# Nanobody substitutions against CutA

The target is the periplasmic divalent cation tolerance protein CutA.

Target sequence: MSFIAVYVTHPSNEEAKKICDILLNKKLIACYNLFPVENAYWWNGNIENSSETVSILKTAKWNWGKLKNEIKVIHSYKIPCIMKIEVEANEEYESWINETII

Starting nanobody, numbered sequentially along the chain: QVQLQESGGGLVQAGGSLRLSCAASGTGFRIHSMGWYRQAPGKEREFVATIEDDGETYYADSVKGRFTISRDNAKNTVYLQMNSLKPEDTAVYYCAVFALRLDESLTYDYYWGQGTQVTVSS

A model of the two together, with the target as the first chain:
């Protein structure tokens, strides 16, 4: 059974880890990956550049809504980027994801 | 202080139908999703179905086409219509609610019922 990867941006590695550990401890996700990014975005008519941390969260399709709502509550941004990506992986990895989460 | 009350379990012959209900009561929470899990003797709990506050539904592959989940938001109640029941559907069925707790730190948590037995005889 396929699963989803959820892409979330965070202002720092420390905040990303804090949020991801909360989600992991609640078993809303089976695992996460963190990596730094450089970004650019439009703000007040200008292009702004900054650094962020991205988390990739792996969980079942049925946790998408739950994950969105939890992140909105605990995230420091008013409008966090939360993106769903449908994923197919090797069968034993898919099984592990689905068996590990709620 | 979320309390969940399941009902509707019982004994049924293969090919039969049952309808489970779970009513959520209490104060200080806002329900996001309601769902059902099951645990057969000697097995791990498994996901059965969930319905979100926007009406979107998800089902385990083993029950698709046979089970239908629905909710009545006015009564905070979730239902599971189980048709074409098989002996392998025999399990304790647990109601699960994912809800925002309003009268403490704003956090989401899962709340679980005590379970209702479903037995399907061949």
């Amino acid at each position: 059974m396929s699963f989803i990867a959820v892409y979330v941006t965070h202002p720092s590695n420390e905040e990303a880890k804090k949020i991801c550990d909360i989600l992991l401890n609640k078993k809303l996700i089976a695992c996460y990956n963190l990596f730094p990014v450089e970004n650019a975005y439009w703000w007040n008519g200008n292009i702004e550049n900054s650094s962020e941390t991205v988390s990739i969260l792996k969980t079942a399709k049925w946790n998408w809504g739950k994950l969105k709502n939890e992140i909105k509550v605990i995230h420091s941004y008013k409008i966090p980027c939360i993106m769903k990506i449908e994923v197919e992986a090797n069968e034993e990895y898919e099984s592990w994801i689905n068996e590990t989460i709620i | 202080q979320v309390q969940l009350q399941e009902s509707g379990g019982g004994l049924v012959q293969a090919g039969g139908s049952l309808r489970l209900s779970c009513a959520a009561s209490g104060t200080g929470f806002r329900i996001h999703s309601m769902g059902w899990y099951r645990q057969a003797p000697g097995k791990e709990r498994e996901f059965v179905a969930t319905i979100e506050d926007d009406g979107e539904t998800y089902y385990a592959d083993s029950v698709k086409g046979r089970f239908t989940i629905s909710r009545d938001n006015a009564k905070n109640t979730v239902y599971l219509q189980m048709n074409s029941l098989k002996p392998e559907d025999t399990a304790v069925y647990y109601c699960a609610v994912f809800a925002l707790r309003l009268d403490e730190s704003l956090t989401y948590d899962y709340y679980w019922g005590q379970g209702t037995q479903v037995t399907v005889s061949s």

Every structure and outcome here comes from computation, with nothing measured in an experiment.

## Y108K

Q: Binder Y108, in CDR3, lies against target N69, E70 and V73, and its backbone hydrogen-bonds to K26 and E70. What happens with lysine here?

A: The mutant scores below the starting nanobody, which remains the working design. K108 touches E70 and keeps the bond to K26, but loses N69, V73 and the bond to E70. Binder H32 and D61 also lose contacts. A flexible chain probably covers this helical surface less well than a ring.

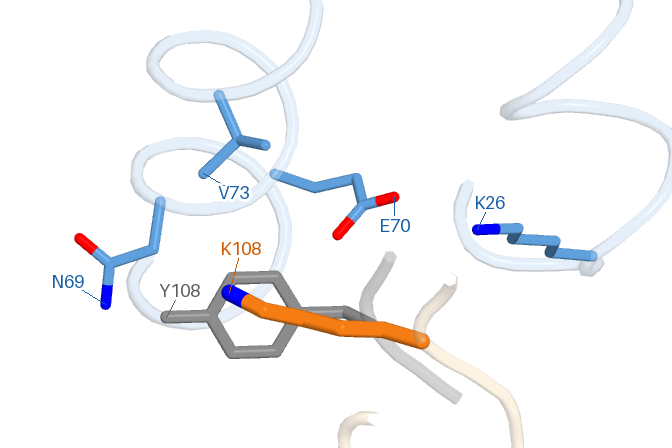
Y108K near target K26, N69, E70 and V73, with the old side chain gray, the new one orange and target residues blue. Each close-up shows one of several predicted models, with close polar atoms joined by dashes; the text follows the consensus of the predictions, so the two can differ.

## Y58I+F98V

Q: Binder Y58 in CDR2 rests on target K61 and W62, and F98 in CDR3 on L28 and K66. How do smaller, branched side chains fare?

A: They are predicted to be very harmful and are discarded. No reliable bound arrangement emerges. Lost aromatic surface may be responsible, but the pair cannot show which substitution matters.

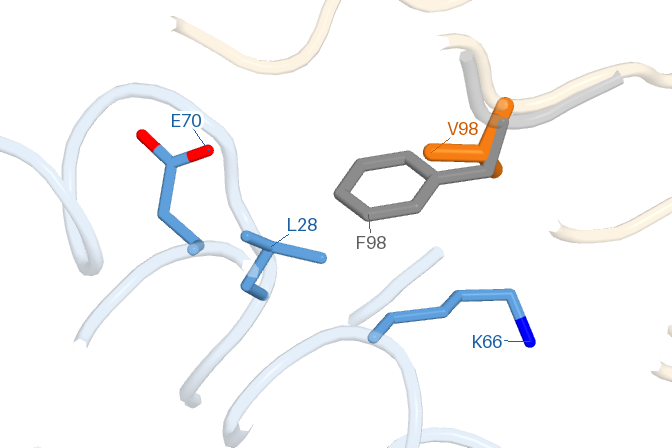
F98V overlaid on the earlier design's pose, with target L28, K66 and E70.

## Y108E

Q: What if glutamate replaces the binder tyrosine that covers target N69, E70 and V73?

A: Predicted binding is weaker, so Y108 stays. Both backbone hydrogen bonds survive, and binder T50 and T107 gain contacts, but the ring's packing is gone. The new negative charge also sits near target E70, which probably repels it.

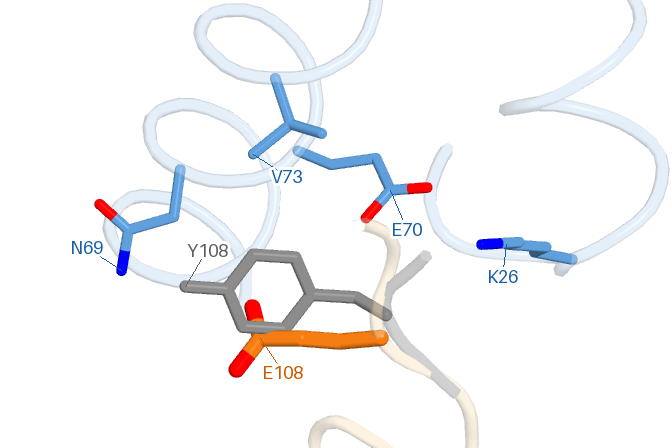
Y108E with target K26, N69, E70 and V73.

## F98R

Q: Binder F98 contacts target L28 and K66. What does arginine do in its place?

A: The calculation strongly disfavors it, finding no dependable pose, and F98 is retained. A positive charge plausibly suits neither the hydrophobic leucine nor the positive lysine.

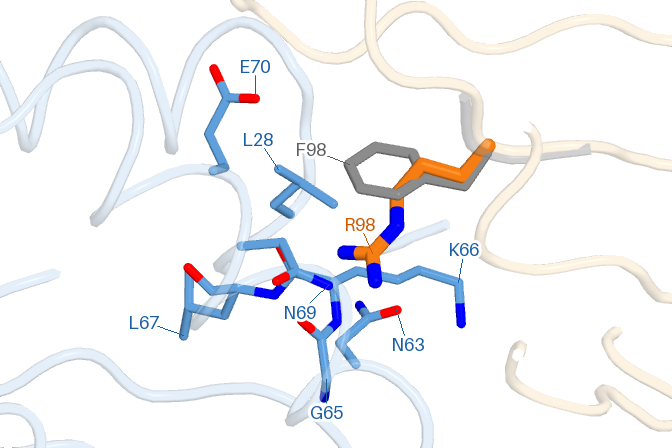
F98R overlaid on the earlier design's pose, with nearby target residues including L28, K66 and E70.

## Y108Q

Q: Glutamine is polar but uncharged. How does it compare with binder Y108 against target N69, E70 and V73?

A: It scores below the working design and is dropped. Q108 touches and hydrogen-bonds to E70, and binder S33 and T50 gain contacts, but this position no longer reaches N69 or V73. With positive, negative and neutral replacements all disfavored, the missing ring is the likeliest common cause.

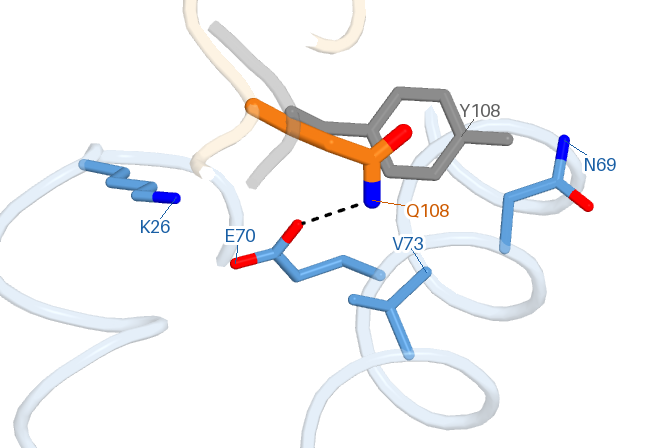
Y108Q with target K26, N69, E70 and V73.

## F98L+Y110F

Q: In binder CDR3, F98 touches target L28 and K66, while Y110 touches K66 and I102. What follows when one loses its ring and the other its hydroxyl?

A: Predicted binding is much weaker, and neither substitution is kept. The complex cannot be modelled with confidence. Earlier replacements cast suspicion on position 98, although Y110F may contribute.

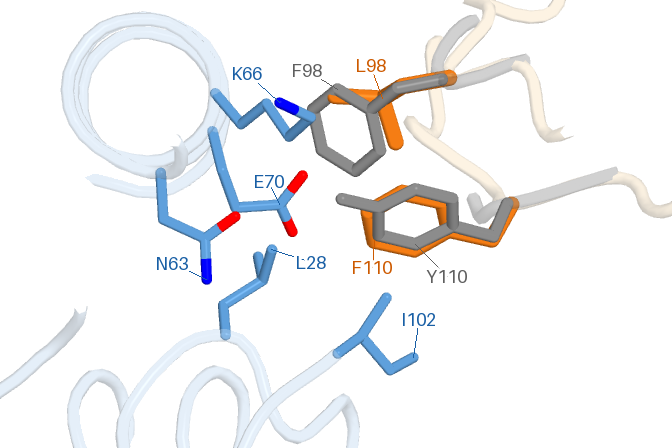
F98L+Y110F overlaid on the earlier design's pose, with target L28, N63, K66, E70 and I102.

## E52V+L106Y

Q: Binder E52 in CDR2 forms a salt bridge with target K66, and L106 in CDR3 only grazes V73. What is the effect of valine and tyrosine, respectively?

A: The pair is predicted to be harmless but no improvement, so the working design stands. V52 has no consistent target contact, Y106 settles against V73, and binder T107 gains hydrogen bonds to K26 and E70. Either the salt bridge matters little or these gains offset its loss.

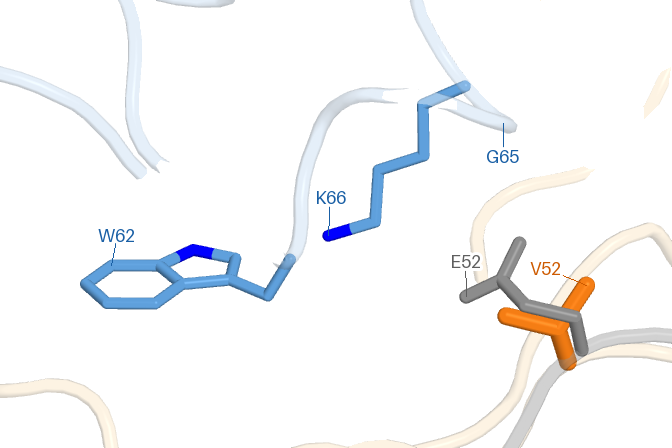
E52V with target W62, G65 and K66.

## Y58K

Q: Binder Y58 sits against target K61 and W62. How does lysine fare there?

A: It scores far below the working design and is set aside. No trustworthy pose is found, possibly because it brings a positive charge close to K61.

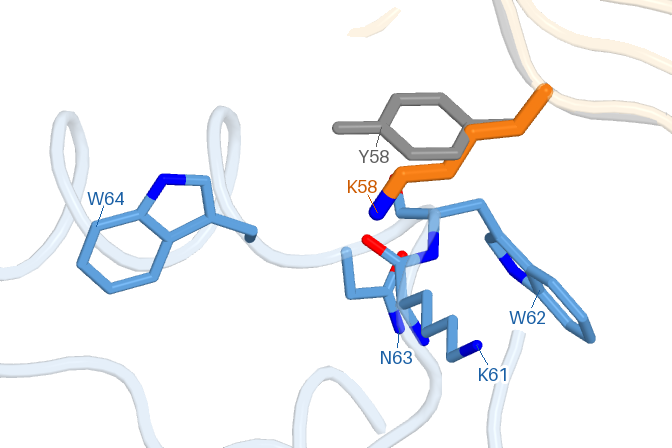
Y58K overlaid on the earlier design's pose, with target K61, W62, N63 and W64.

## S33T

Q: Binder S33, in CDR1, just brushes target K66. What difference does an added methyl group make?

A: It is predicted to be helpful, and the mutant becomes the working design. T33 now packs against K66, and binder Y110 gains a hydrogen bond to that lysine, while the E52 salt bridge disappears. A snugger fit around K66 appears to count for more than that charge pair.

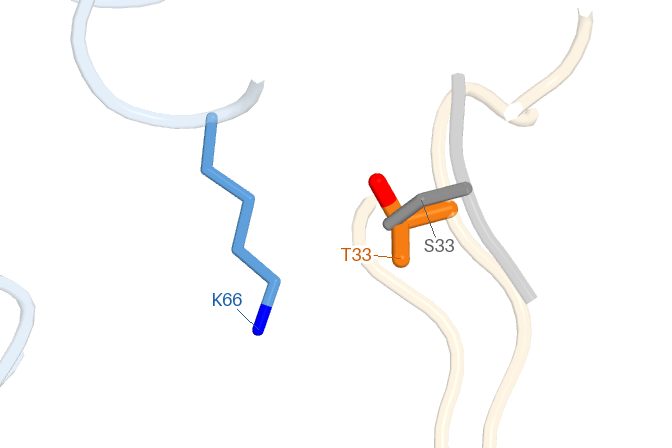
S33T with target K66.

## T33D+E52H

Q: Binder T33 rests on target K66, and E52 now only skims W62, G65 and K66. What happens with aspartate at 33 and histidine at 52?

A: The pair is strongly disfavored by the calculation and is not adopted. D33 touches K66 without forming a salt bridge, and H52 meets G65. Binder T50 gains W62, but H32 loses G65, and the Y108 bond to E70 and Y110 bond to K66 vanish. Either substitution could be disturbing the fit.

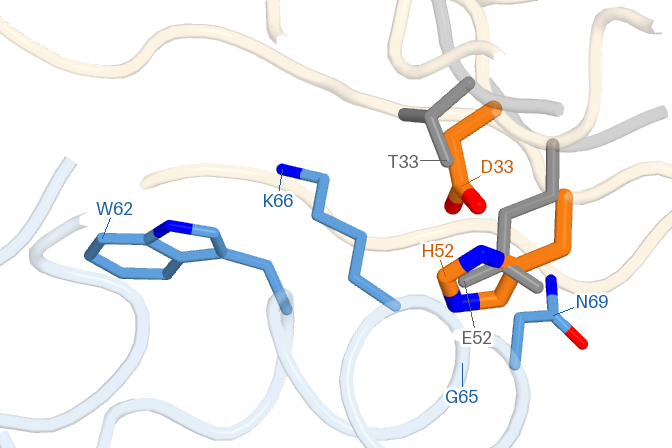
T33D+E52H with target W62, G65, K66 and N69.

## H32N+F98Y

Q: Binder H32 in CDR1 touches target G65 and hydrogen-bonds to N69, while F98 lies on L28 and K66. How do asparagine and tyrosine compare?

A: Predicted binding is stronger, and both join T33 in the working design. N32 simply packs against N69. Y98 keeps L28 and K66 while adding contact and a hydrogen bond with E70, and binder L100 reaches V73. Meanwhile, Y108 loses its bond to E70, and Y110 loses L28 and its bond to K66. A ring with an added hydroxyl is an appealing explanation, but neither substitution is tested alone.

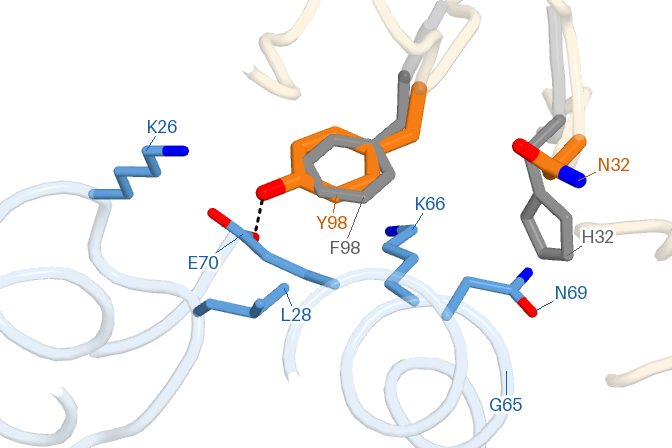
H32N+F98Y with target K26, L28, G65, K66, N69 and E70.

## Y98V

Q: Binder Y98 spans target L28, K66 and E70. What does valine do here?

A: It is predicted to be very harmful, leaving no convincing pose, so Y98 stays. This single substitution supports the inference that the site needs an aromatic ring.

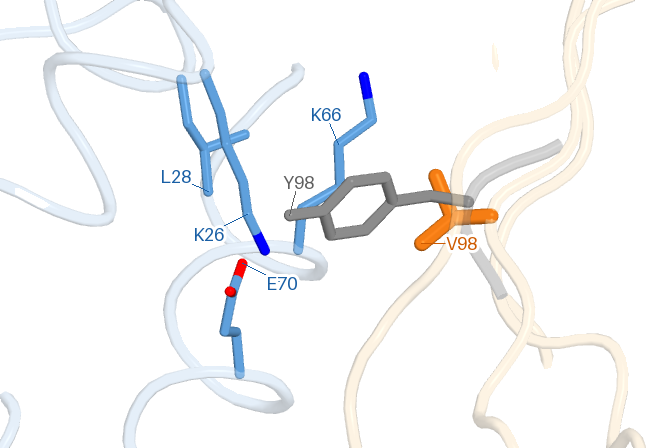
Y98V overlaid on the earlier design's pose, with target K26, L28, K66 and E70.

## Y110M

Q: Binder Y110 lies against target K66 and I102. How does flexible, hydrophobic methionine compare?

A: The mutant scores below the working design and is dropped. M110 touches the same residues, but binder Y37 loses a hydrogen bond to K66 and L100 loses V73. The rigid ring may help hold the surrounding interface in place.

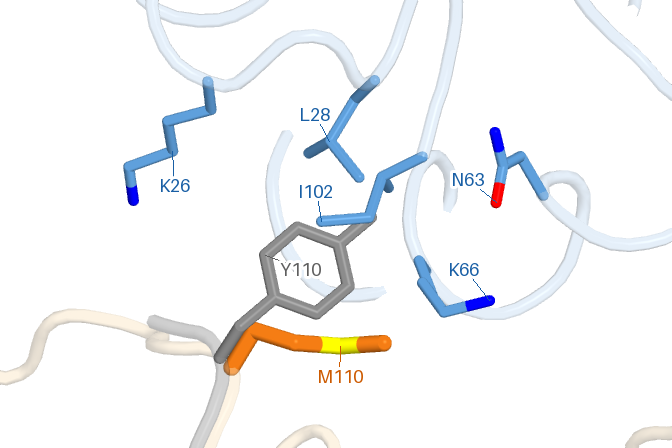
Y110M with target K26, L28, N63, K66 and I102.

## T50S+L100K

Q: Binder T50 in CDR2 grazes target W62, and L100 in CDR3 rests on V73. What comes of serine and lysine at these positions?

A: Predicted binding is much weaker, and neither is carried forward. S50 still grazes W62, K100 scarcely reaches V73, and binder Y110 regains its bond to K66. Lysine is probably a poor partner for valine, but these modest contact changes do not fully explain the drop, and T50S may share responsibility.

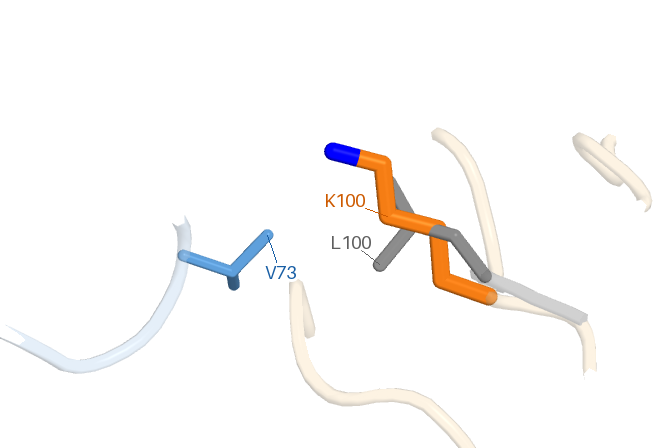
L100K with target V73.

## E52Y+Y58H

Q: Binder E52 lightly touches target W62, G65 and K66, while Y58 contacts K61 and W62. What happens with tyrosine at 52 and histidine at 58?

A: The calculation strongly disfavors the pair, leaving the working design unchanged. Y52 packs against G65 and hydrogen-bonds to the backbone of W62, G65 and K66, and binder Y110 bonds to K66. However, H58 keeps only W62, and L100 loses V73. The lost packing may outweigh the new bonds, though neither substitution is isolated.

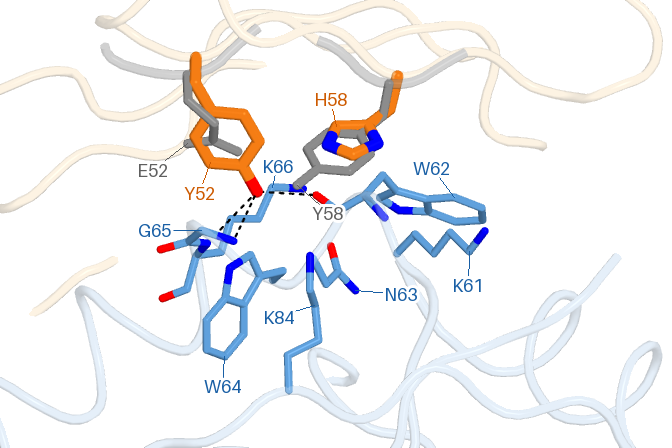
E52Y+Y58H with nearby target residues including K61, W62, G65 and K66.

## Y58T

Q: How does small, uncharged threonine compare with binder Y58 against target K61 and W62?

A: It is predicted to be harmless, scoring about level with the working design, which keeps Y58. T58 contacts both residues, suggesting that a ring is optional here.

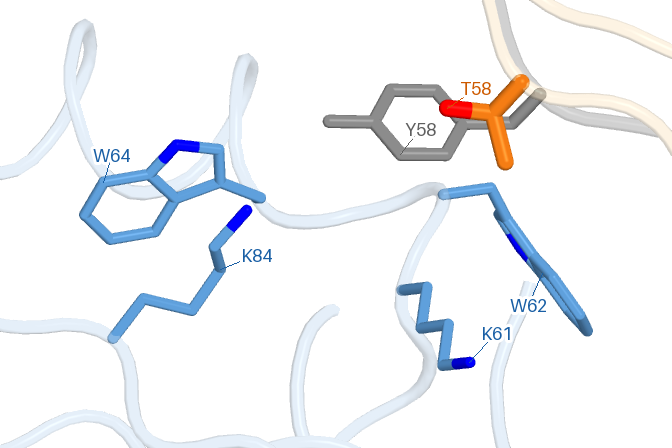
Y58T with target K61, W62, W64 and K84.

## What the predictions favor against CutA

The best design carries H32N+S33T+F98Y. It scores far above the start and has a confidently modelled interface.

Final sequence: QVQLQESGGGLVQAGGSLRLSCAASGTGFRINTMGWYRQAPGKEREFVATIEDDGETYYADSVKGRFTISRDNAKNTVYLQMNSLKPEDTAVYYCAVYALRLDESLTYDYYWGQGTQVTVSS

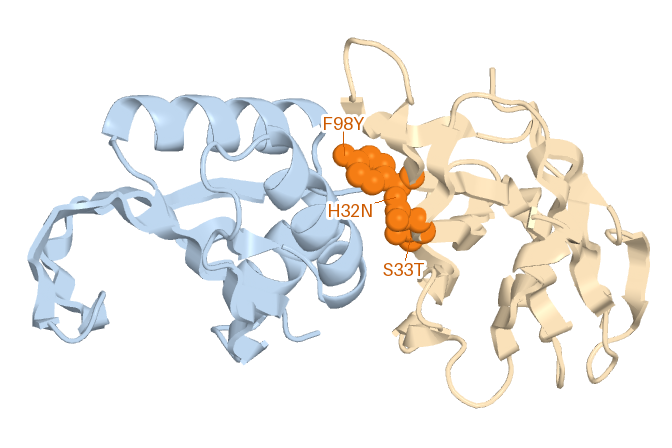
The final complex, with the target pale blue, the binder pale orange and side chains that differ from the start as orange spheres.

The predictions favor close packing around target K66, supplied by binder T33, Y98 and Y110, with a hydrogen bond from Y37. Position 98 appears to need an aromatic ring against L28 and K66, and tyrosine also reaches E70. Tyrosine is likewise preferred at 108, over N69 and E70, and at 110, beside I102.

Around this core, binder N32 meets target N69, and hydrophobic L100 meets V73. Position 58 accepts tyrosine or threonine against K61 and W62. Framework F47 rests on W62, and Y37 and W112 on I102, though these go untested.

The calculation disfavors valine or arginine at 98, lysine at 58, methionine at 110, and lysine, glutamate or glutamine at 108. It does not require the salt bridge from binder E52, and extra hydrogen bonds do not appear to make up for lost packing.